The target is nitrite reductase (NO-forming).

Target sequence: MTNSLPRTAAAILLLASAGTAGAADLDGAALFETHCSACHNAGGIGTPGFAPPLDRPEFWQELGDNAPKYIAGVVTKGQNAQITVRGESYAGTMMPPVPGASDEELAAITTWVLDDLGKTDKTVTPEDIAAARSGMTIADVKAMRPATE

Starting antibody Fv, with heavy (HC) and light (LC) chains each numbered sequentially: VH: DVQLQESGPSLVKPSQTLSLTCSVTGDSSTSSLWSWIRKFPGNRLEYMGYVADYGAAYYNPSLKSRISITRDTSKNQYYLDLNSVTTEDTATYYCANYTLDYWGQGTLVTVSA VL: DIVLTQSPATLSVTPGNSVSLSCRASQSIDKNLHWYQQKSHESPRLLIKAANILESGIPSRFSGSGSGTDFTLSINSVETEDFGMYFCQQVDDYPWTFGGGTKLEIK

Computed backbone of the complex, before any changes:
């Protein structure tokens, strides 16, 4: 029996993960609980009349390839659209930019939302977050929403 | 429902730091962001900023180099520090939740030599 | 910053008559506008959110209208308890800003 297989396998796994800073290296679900769940509740189920549910696969899948840019814009610029979700109106309460989270942390949170709550195969990178922070406005975020909402 | 109450000095000298406390009581479970607003003589209102329960804050750019808003959830309090005040900072200061549907009573702070 | 201009600065009215207060934004804010009442020695009280949604507990004689840049607060049959200051506030973009106010006073 050789001792090299477990150590070699662990070294290979560490090298694969050590070379990149991305959403997959952070616990997006735990960061969502820290930064988002006070308003959107655990599991992103929302707070009626105050914060819309995020567990809406049809919404995120409708955005398609635009979903990473959209959610990066939301967390960096906020969201001021007036919407109705499942018969509940969300008007007059701006979602603010999320304060105090790094681009890496926001990328992990938003990837978790798109993957776990949105059931998409989309990933948000720290570069997507940085691009939204420097290049988007809240009006751009509003303009990206599907017409049906 | 939530109740908010401001406390702190009513008189501050120019160049000093204005420091206020907001005490939060009642049911705060539907709020995680806490605001400061001020009203100047002449009825001009200014939104100053907010702090999250996890400690991060966002400030009105007009105040960015002078303002600090901090949170202590263990005491159910949050704080305003405004540095290098002048007589133009004389105002009634309010704490409020983020959606501004619950306000404190307000506290008048006069900045005078 | 988005500038809100309220007019008139002062409005004198006999109780029982109806009034309209104006708020104009320097750019479109859709319906992202709130109205507040502040009586002497009191904190602001939210009356209307999102231009036309009446807050719970606010009398039905208050109503709001408008979208874009022009907004109106209407009070049907003003009562003596309605005298005081009225402010509009935009929630379209940070920093949030307030109008300069309209004083509603007895004629």
């Amino acid at each position: 029996m050789t001792n090299s297989l477990p150590r070699t396998a662990a070294a290979i796994l560490l090298l694969a993960s050590a070379g990149t800073a991305g959403a997959a290296d952070l616990d997006g679900a735990a960061l969502f609980e820290t930064h988002c769940s006070a308003c959107h509740n655990a599991g992103g189920i929302g707070t009626p009349g105050f914060a819309p549910p995020l567990d809406r696969p049809e919404f995120w899948q409708e955005l398609g390839d635009n979903a990473p840019k959209y959610i990066a814009g939301v967390v960096t610029k906020g969201q001021n659209a007036q919407i109705t979700v499942r018969g509940e109106s969300y008007a007059g309460t701006m979602m603010p930019p999320v304060p105090g989270a790094s681009d890496e942390e926001l990328a992990a949170i938003t990837t978790w939302v798109l993957d776990d709550l949105g059931k998409t195969d989309k990933t948000v990178t720290p570069e997507d977050i940085a691009a939204a922070r420097s290049g988007m406005t809240i009006a751009d975020v509003k303009a990206m929403r599907p017409a049906t909402e | 429902d939530v109740q908010l109450q401001e406390s702190g000095p009513s008189l501050v000298k120019p160049s000093q730091t204005l420091s206020l406390t907001c005490s939060v009581t009642g049911d705060s479970s539907t709020s995680s962001l806490w605001s400061w607003i001020r009203k100047f003589p002449g009825n001009r209102l200014e939104y100053m900023g907010y702090v999250a329960d996890y400690g991060a804050a966002y400030y009105n750019p007009s105040l960015k180099s002078r303002i600090s808003i901090t949170r202590d959830t263990s005491k159910n309090q949050y704080y305003l520090d405004l540095n290098s005040v002048t007589t133009e900072d004389t105002a009634t200061y309010y704490c409020a939740n983020y959606t501004l549907d619950y306000w404190g009573q307000g506290t008048l702070v006069t900045v005078s030599a | 910053d988005i500038v809100l201009t309220q007019s008139p600065a002062t409005l004198s009215v006999t109780p029982g008559n109806s009034v309209s207060l104006s708020c104009r934004a320097s750019q479109s804010i859709d319906k992202n506008l709130h109205w507040y009442q502040q009586k002497s020695h009191e904190s602001p009280r939210l009356l209307i959110k999102a231009a036309n949604i009446l807050e719970s507990g606010i009398p039905s004689r208050f109503s709001g209208s408008g979208s874009g840049t022009d907004f109106t607060l209407s009070i049907n049959s003003v009562e003596t308890e309605d005298f005081g200051m009225y402010f509009c506030q935009q929630v379209d973009d940070y920093p949030w800003t307030f109008g300069g106010g309209t004083k509603l006073e007895i004629k």

All structures and outcomes here are predicted by a model, and none comes from an experiment.

## Mutant 1

Should HC S29L be made, recognition of the target is predicted to improve. Neither serine nor leucine at this CDR-H1 position keeps steady contact with the target, so the effect is probably indirect. HC Y54 gains packing against target T34, while HC L33 loses it against target P96. This becomes the working design.

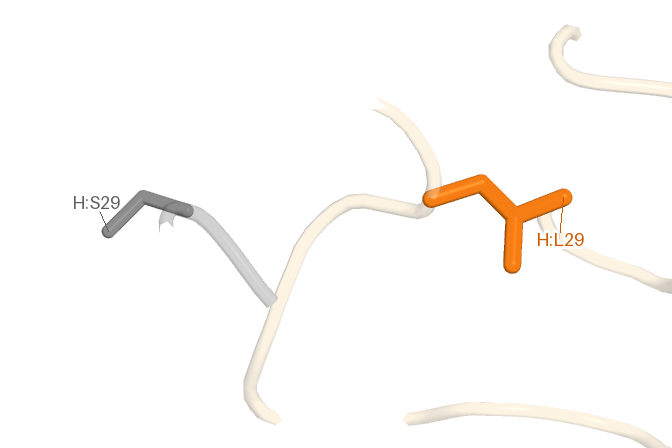
HC S29L, with the old binder overlaid on the new pose and no target residue near enough to draw; close-ups show old side chains gray, new ones orange and target residues blue. Only one of the repeated predictions is pictured each time, with dashes for its possible hydrogen bonds; the text goes by what most predictions agree on, which may be fewer bonds.

## Mutant 2

Assuming the binder acquires HC Y54W, HC A57V and LC D92R, the modelled complex is far less stable. HC Y54 normally lies against target T34, H35 and P99, HC A57 grazes that proline, and LC D92 hydrogen-bonds to target N80. The mutant cannot be placed reliably, so its contacts cannot show which change is responsible. It is dropped.

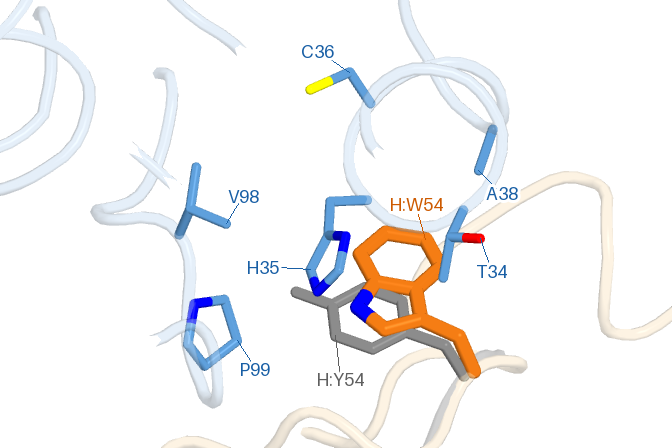
HC Y54W overlaid on the earlier pose, beside target T34, H35 and P99.

## Mutant 3

The predicted affinity of the HC Y98F, LC Y94M mutant increases. In CDR-H3, phenylalanine keeps the packing on target P96 but gives up tyrosine's hydrogen bond to the target M94 backbone. In CDR-L3, methionine retains contact with target M94 but not P96 or P97. HC Y50 gains packing on target P99. These contacts, mostly losses, do not readily explain the improvement. Both changes are kept.

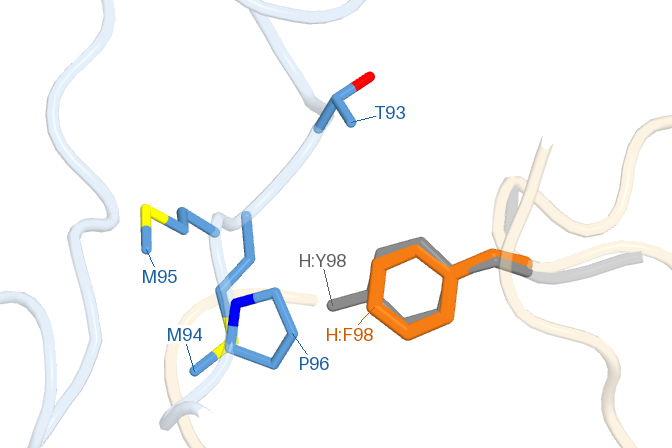
HC Y98F beside target T93, M94 and P96.

## Mutant 4

HC W34L with LC K31L, both within the binding loops, has a neutral influence on computed binding. HC position 34 has no lasting target contact either way. LC L31 keeps the backbone hydrogen bond to target Q82 and adds packing there, while HC S31 meets target F50. The working design stays as it is.

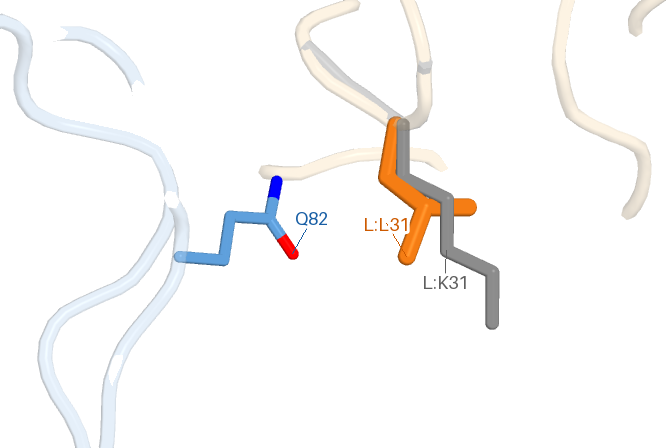
LC K31L beside target Q82.

## Mutant 5

The thing to know about HC A56G, HC T99P and LC V91N is that together they strengthen the predicted interaction. LC V91 only rests against target G92, whereas asparagine hydrogen-bonds to that backbone and packs on target M94. An amide plausibly suits the accessible backbone of a glycine, although LC H34 loses its own bond there.

HC G56 loosens contact with target P99, and HC P99 keeps target T93 but releases F50. Packing appears between HC F98 and target F50, HC L33 and target P96, and LC M94 and target P97. No single change can take the credit, and all three are carried forward.

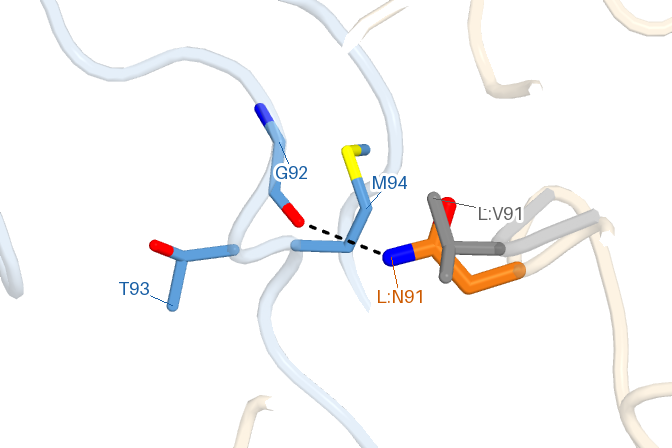
LC V91N beside target G92, T93 and M94.

## Mutant 6

Should HC Y54R be made, recognition is expected to deteriorate. This CDR-H2 tyrosine covers target T34, H35 and P99 and hydrogen-bonds to the proline's backbone. Arginine keeps only T34, suggesting that a flexible, charged chain is a poor substitute for the ring. Tyrosine stays.

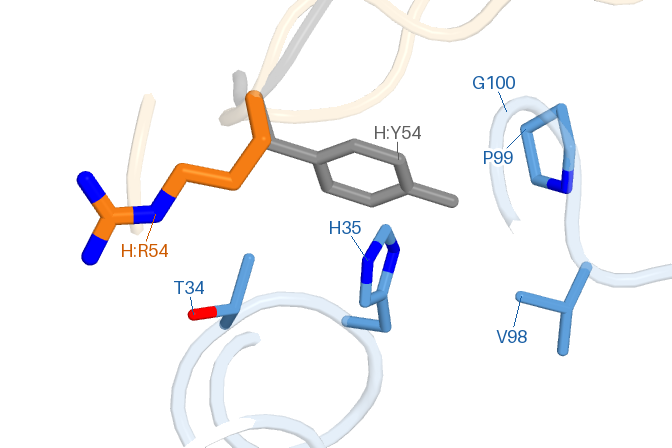
HC Y54R beside target T34, H35 and P99.

## Mutant 7

Assuming the binder acquires HC G56A, LC N91V and LC M94T, the complex is predicted to be less stable. Alanine recovers packing on target P99, but valine loses the hydrogen bond to target G92 and threonine only brushes target P97. The LC losses seem to outweigh the HC gain, and the mutant is set aside.

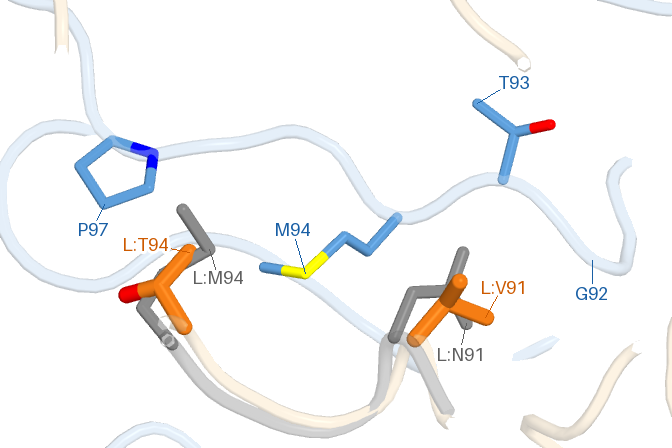
LC N91V and LC M94T beside target G92, M94 and P97.

## Mutant 8

The LC K31L mutant's computed affinity is maintained. On its own, this CDR-L1 change trades a backbone hydrogen bond to target Q82 for packing against the same residue, apparently an even exchange. The working design keeps lysine.

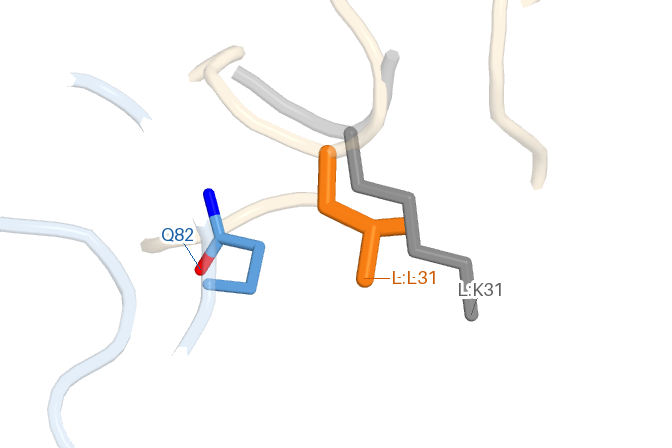
LC K31L next to target Q82.

## Mutant 9

HC D53S within CDR-H2 has a neutral influence on predicted binding. Aspartate only skims target T34 and serine makes no steady contact, so the charge seems to contribute little. The change is not adopted.

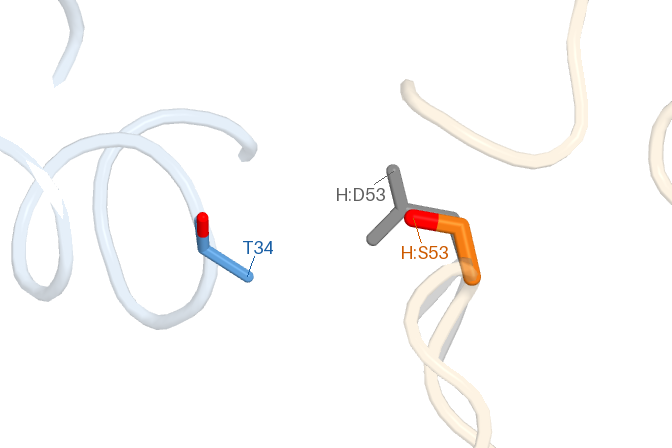
HC D53S beside target T34.

## Mutant 10

The thing to know about HC Y54V, LC N32K and LC D93I is that they weaken the modelled interaction. Valine holds only target H35 among the tyrosine's partners. Lysine keeps the bond to the target N80 backbone and packs on target N80 and T93, but loses the bond to target Q82. Isoleucine scarcely reaches target I138, where aspartate packs. Given mutant 6, losing the tyrosine probably contributes. None is kept.

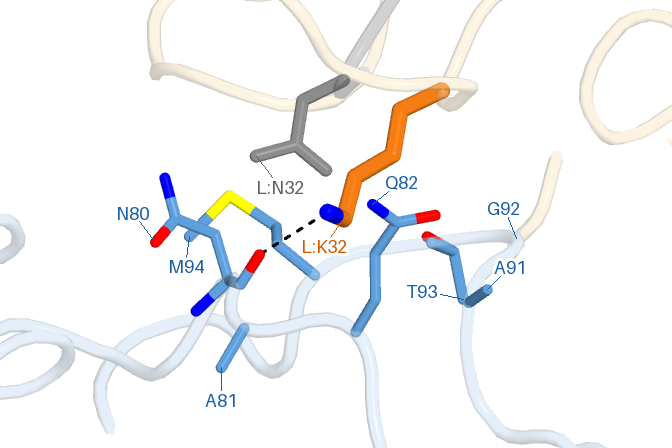
LC N32K beside target N80, Q82 and T93.

## Mutant 11

Should HC Y50F and HC P99G be made, predicted recognition continues essentially unaltered. Phenylalanine loses the hydrogen bond to the target P97 backbone but still lies against target P96 and P99, so the ring may matter more than its hydroxyl. Glycine gives up contact with target T93. The working design is unchanged.

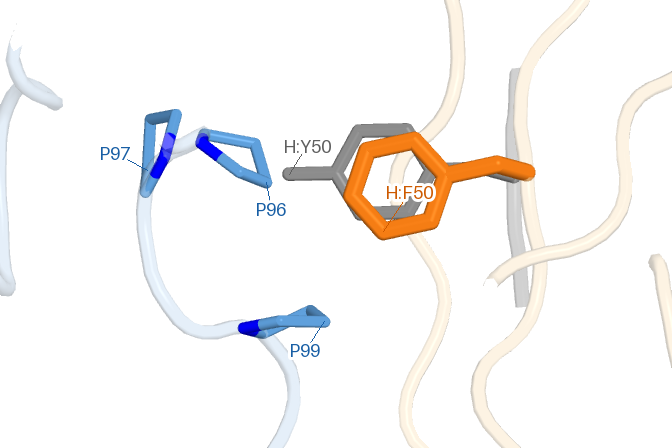
HC Y50F beside target P96, P97 and P99.

## Mutant 12

Assuming the binder acquires HC Y54Q, HC A57P and LC D93E, the computed complex is much less stable. Glutamine, like arginine, retains only target T34. Proline remains at the fringe of target P99 and may strain CDR-H2, while glutamate loses most of the contact with target I138. Their shares of the loss cannot be separated, and all are discarded.

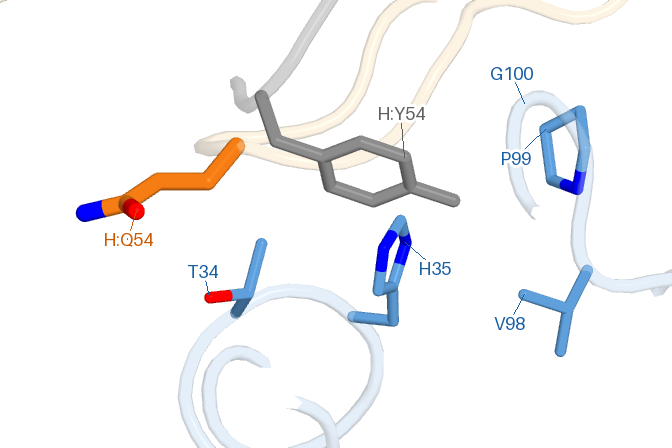
HC Y54Q beside target T34, H35 and P99.

## Mutant 13

The LC H34N mutant's predicted affinity holds about level. The smaller side chain withdraws from target G92, and LC K49 packs there instead, perhaps compensating. Packing on target F50, M94 and P97 thins elsewhere without evident cost. Histidine stays.

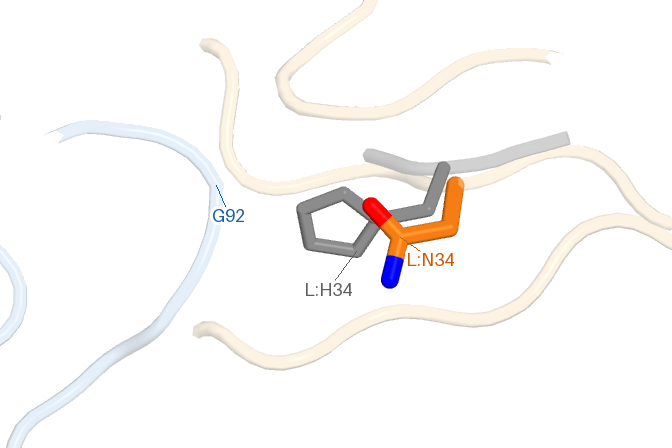
LC H34N beside target G92.

## Mutant 14

HC Y54V, LC K31L and LC N32E within the binding loops strongly disfavor modelled binding. Valine keeps only target T34, and leucine again swaps a bond to target Q82 for packing. Glutamate loses asparagine's hydrogen bonds to target N80 and Q82, perhaps because a carboxylate cannot donate them. Since LC K31L alone is neutral, the other two are likelier causes. The mutant is dropped.

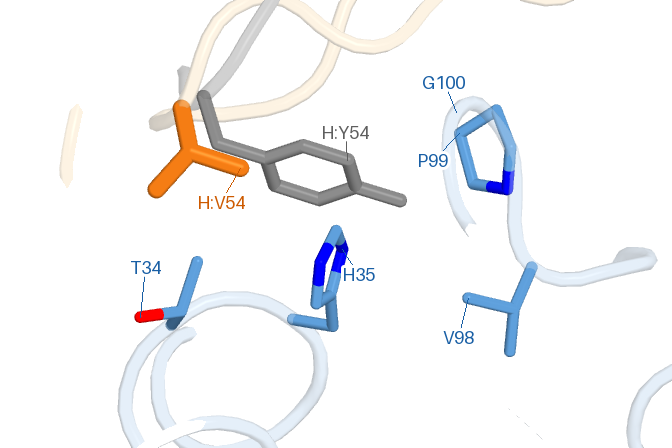
HC Y54V beside target T34, H35 and P99.

## Mutant 15

The thing to know about LC N32L with LC N91F is that the pair leaves the predicted interaction about the same. Both asparagines' hydrogen bonds disappear, but leucine packs against target N80 and Q82, and phenylalanine spreads over target Q82, G92, T93 and M94. Nonpolar contact appears to offset the lost bonds. Neither change is adopted.

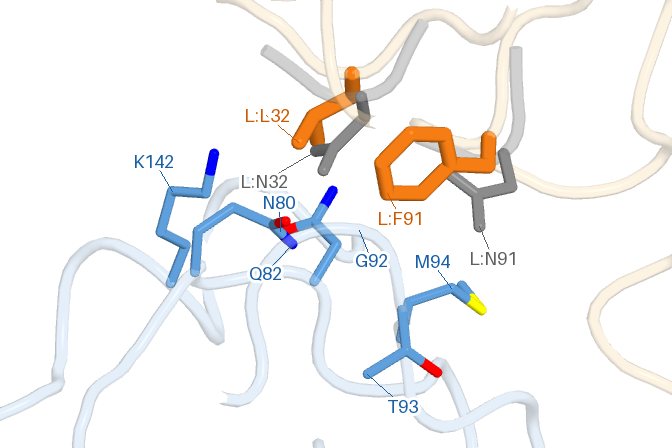
LC N91F and LC N32L beside target N80, Q82, G92 and M94.

## Mutant 16

Should HC S31N, HC Y50G and HC G56H be made, recognition is predicted to deteriorate sharply. HC S31 and HC G56 touch the target only lightly, whereas HC Y50 covers target P96 and P99. Removing that ring is a plausible cause, but the mutant has no dependable pose to confirm it. The working design stands.

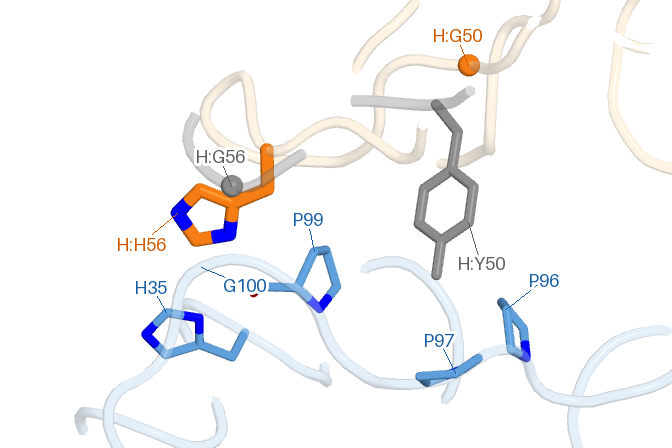
HC G56H and HC Y50G with target P96, P97, P99 and G100.

## The resulting design

Mutant 5 is the best overall, with a confidently modelled interface and far better predicted binding than the start. It carries HC S29L, A56G, Y98F and T99P, plus LC V91N and Y94M.

Final sequence: VH: DVQLQESGPSLVKPSQTLSLTCSVTGDSLTSSLWSWIRKFPGNRLEYMGYVADYGGAYYNPSLKSRISITRDTSKNQYYLDLNSVTTEDTATYYCANFPLDYWGQGTLVTVSA VL: DIVLTQSPATLSVTPGNSVSLSCRASQSIDKNLHWYQQKSHESPRLLIKAANILESGIPSRFSGSGSGTDFTLSINSVETEDFGMYFCQQNDDMPWTFGGGTKLEIK

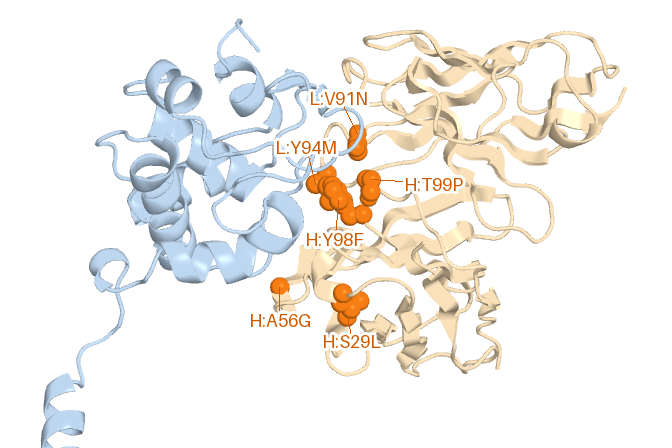
The final complex, with the target pale blue, the binder pale orange and side chains that differ from the start as orange spheres.

The predictions favor aromatic rings around the target's proline-rich loop: HC Y50 on target P96 and P99, HC F98 on target F50, T93 and P96, and HC Y54 linking target P99 to the helix at T34 and H35. Phenylalanine appears acceptable at HC 50, but every mutant replacing HC Y54 fares worse, although only arginine is tested alone. Leucine is favored at HC 29, apparently indirectly.

On the LC, the favored design uses short polar side chains: N91 bonds to target G92, N32 to target N80 and Q82, and D92 to target N80. LC D30 and D92 also form salt bridges with target K142. Leucine and phenylalanine together can replace the two asparagines, without predicted gain. The predictions argue against removing the HC Y54 ring and, less certainly because other changes accompany them, against glycine at HC 50, a charge at LC 32 or a charge reversal at LC 92.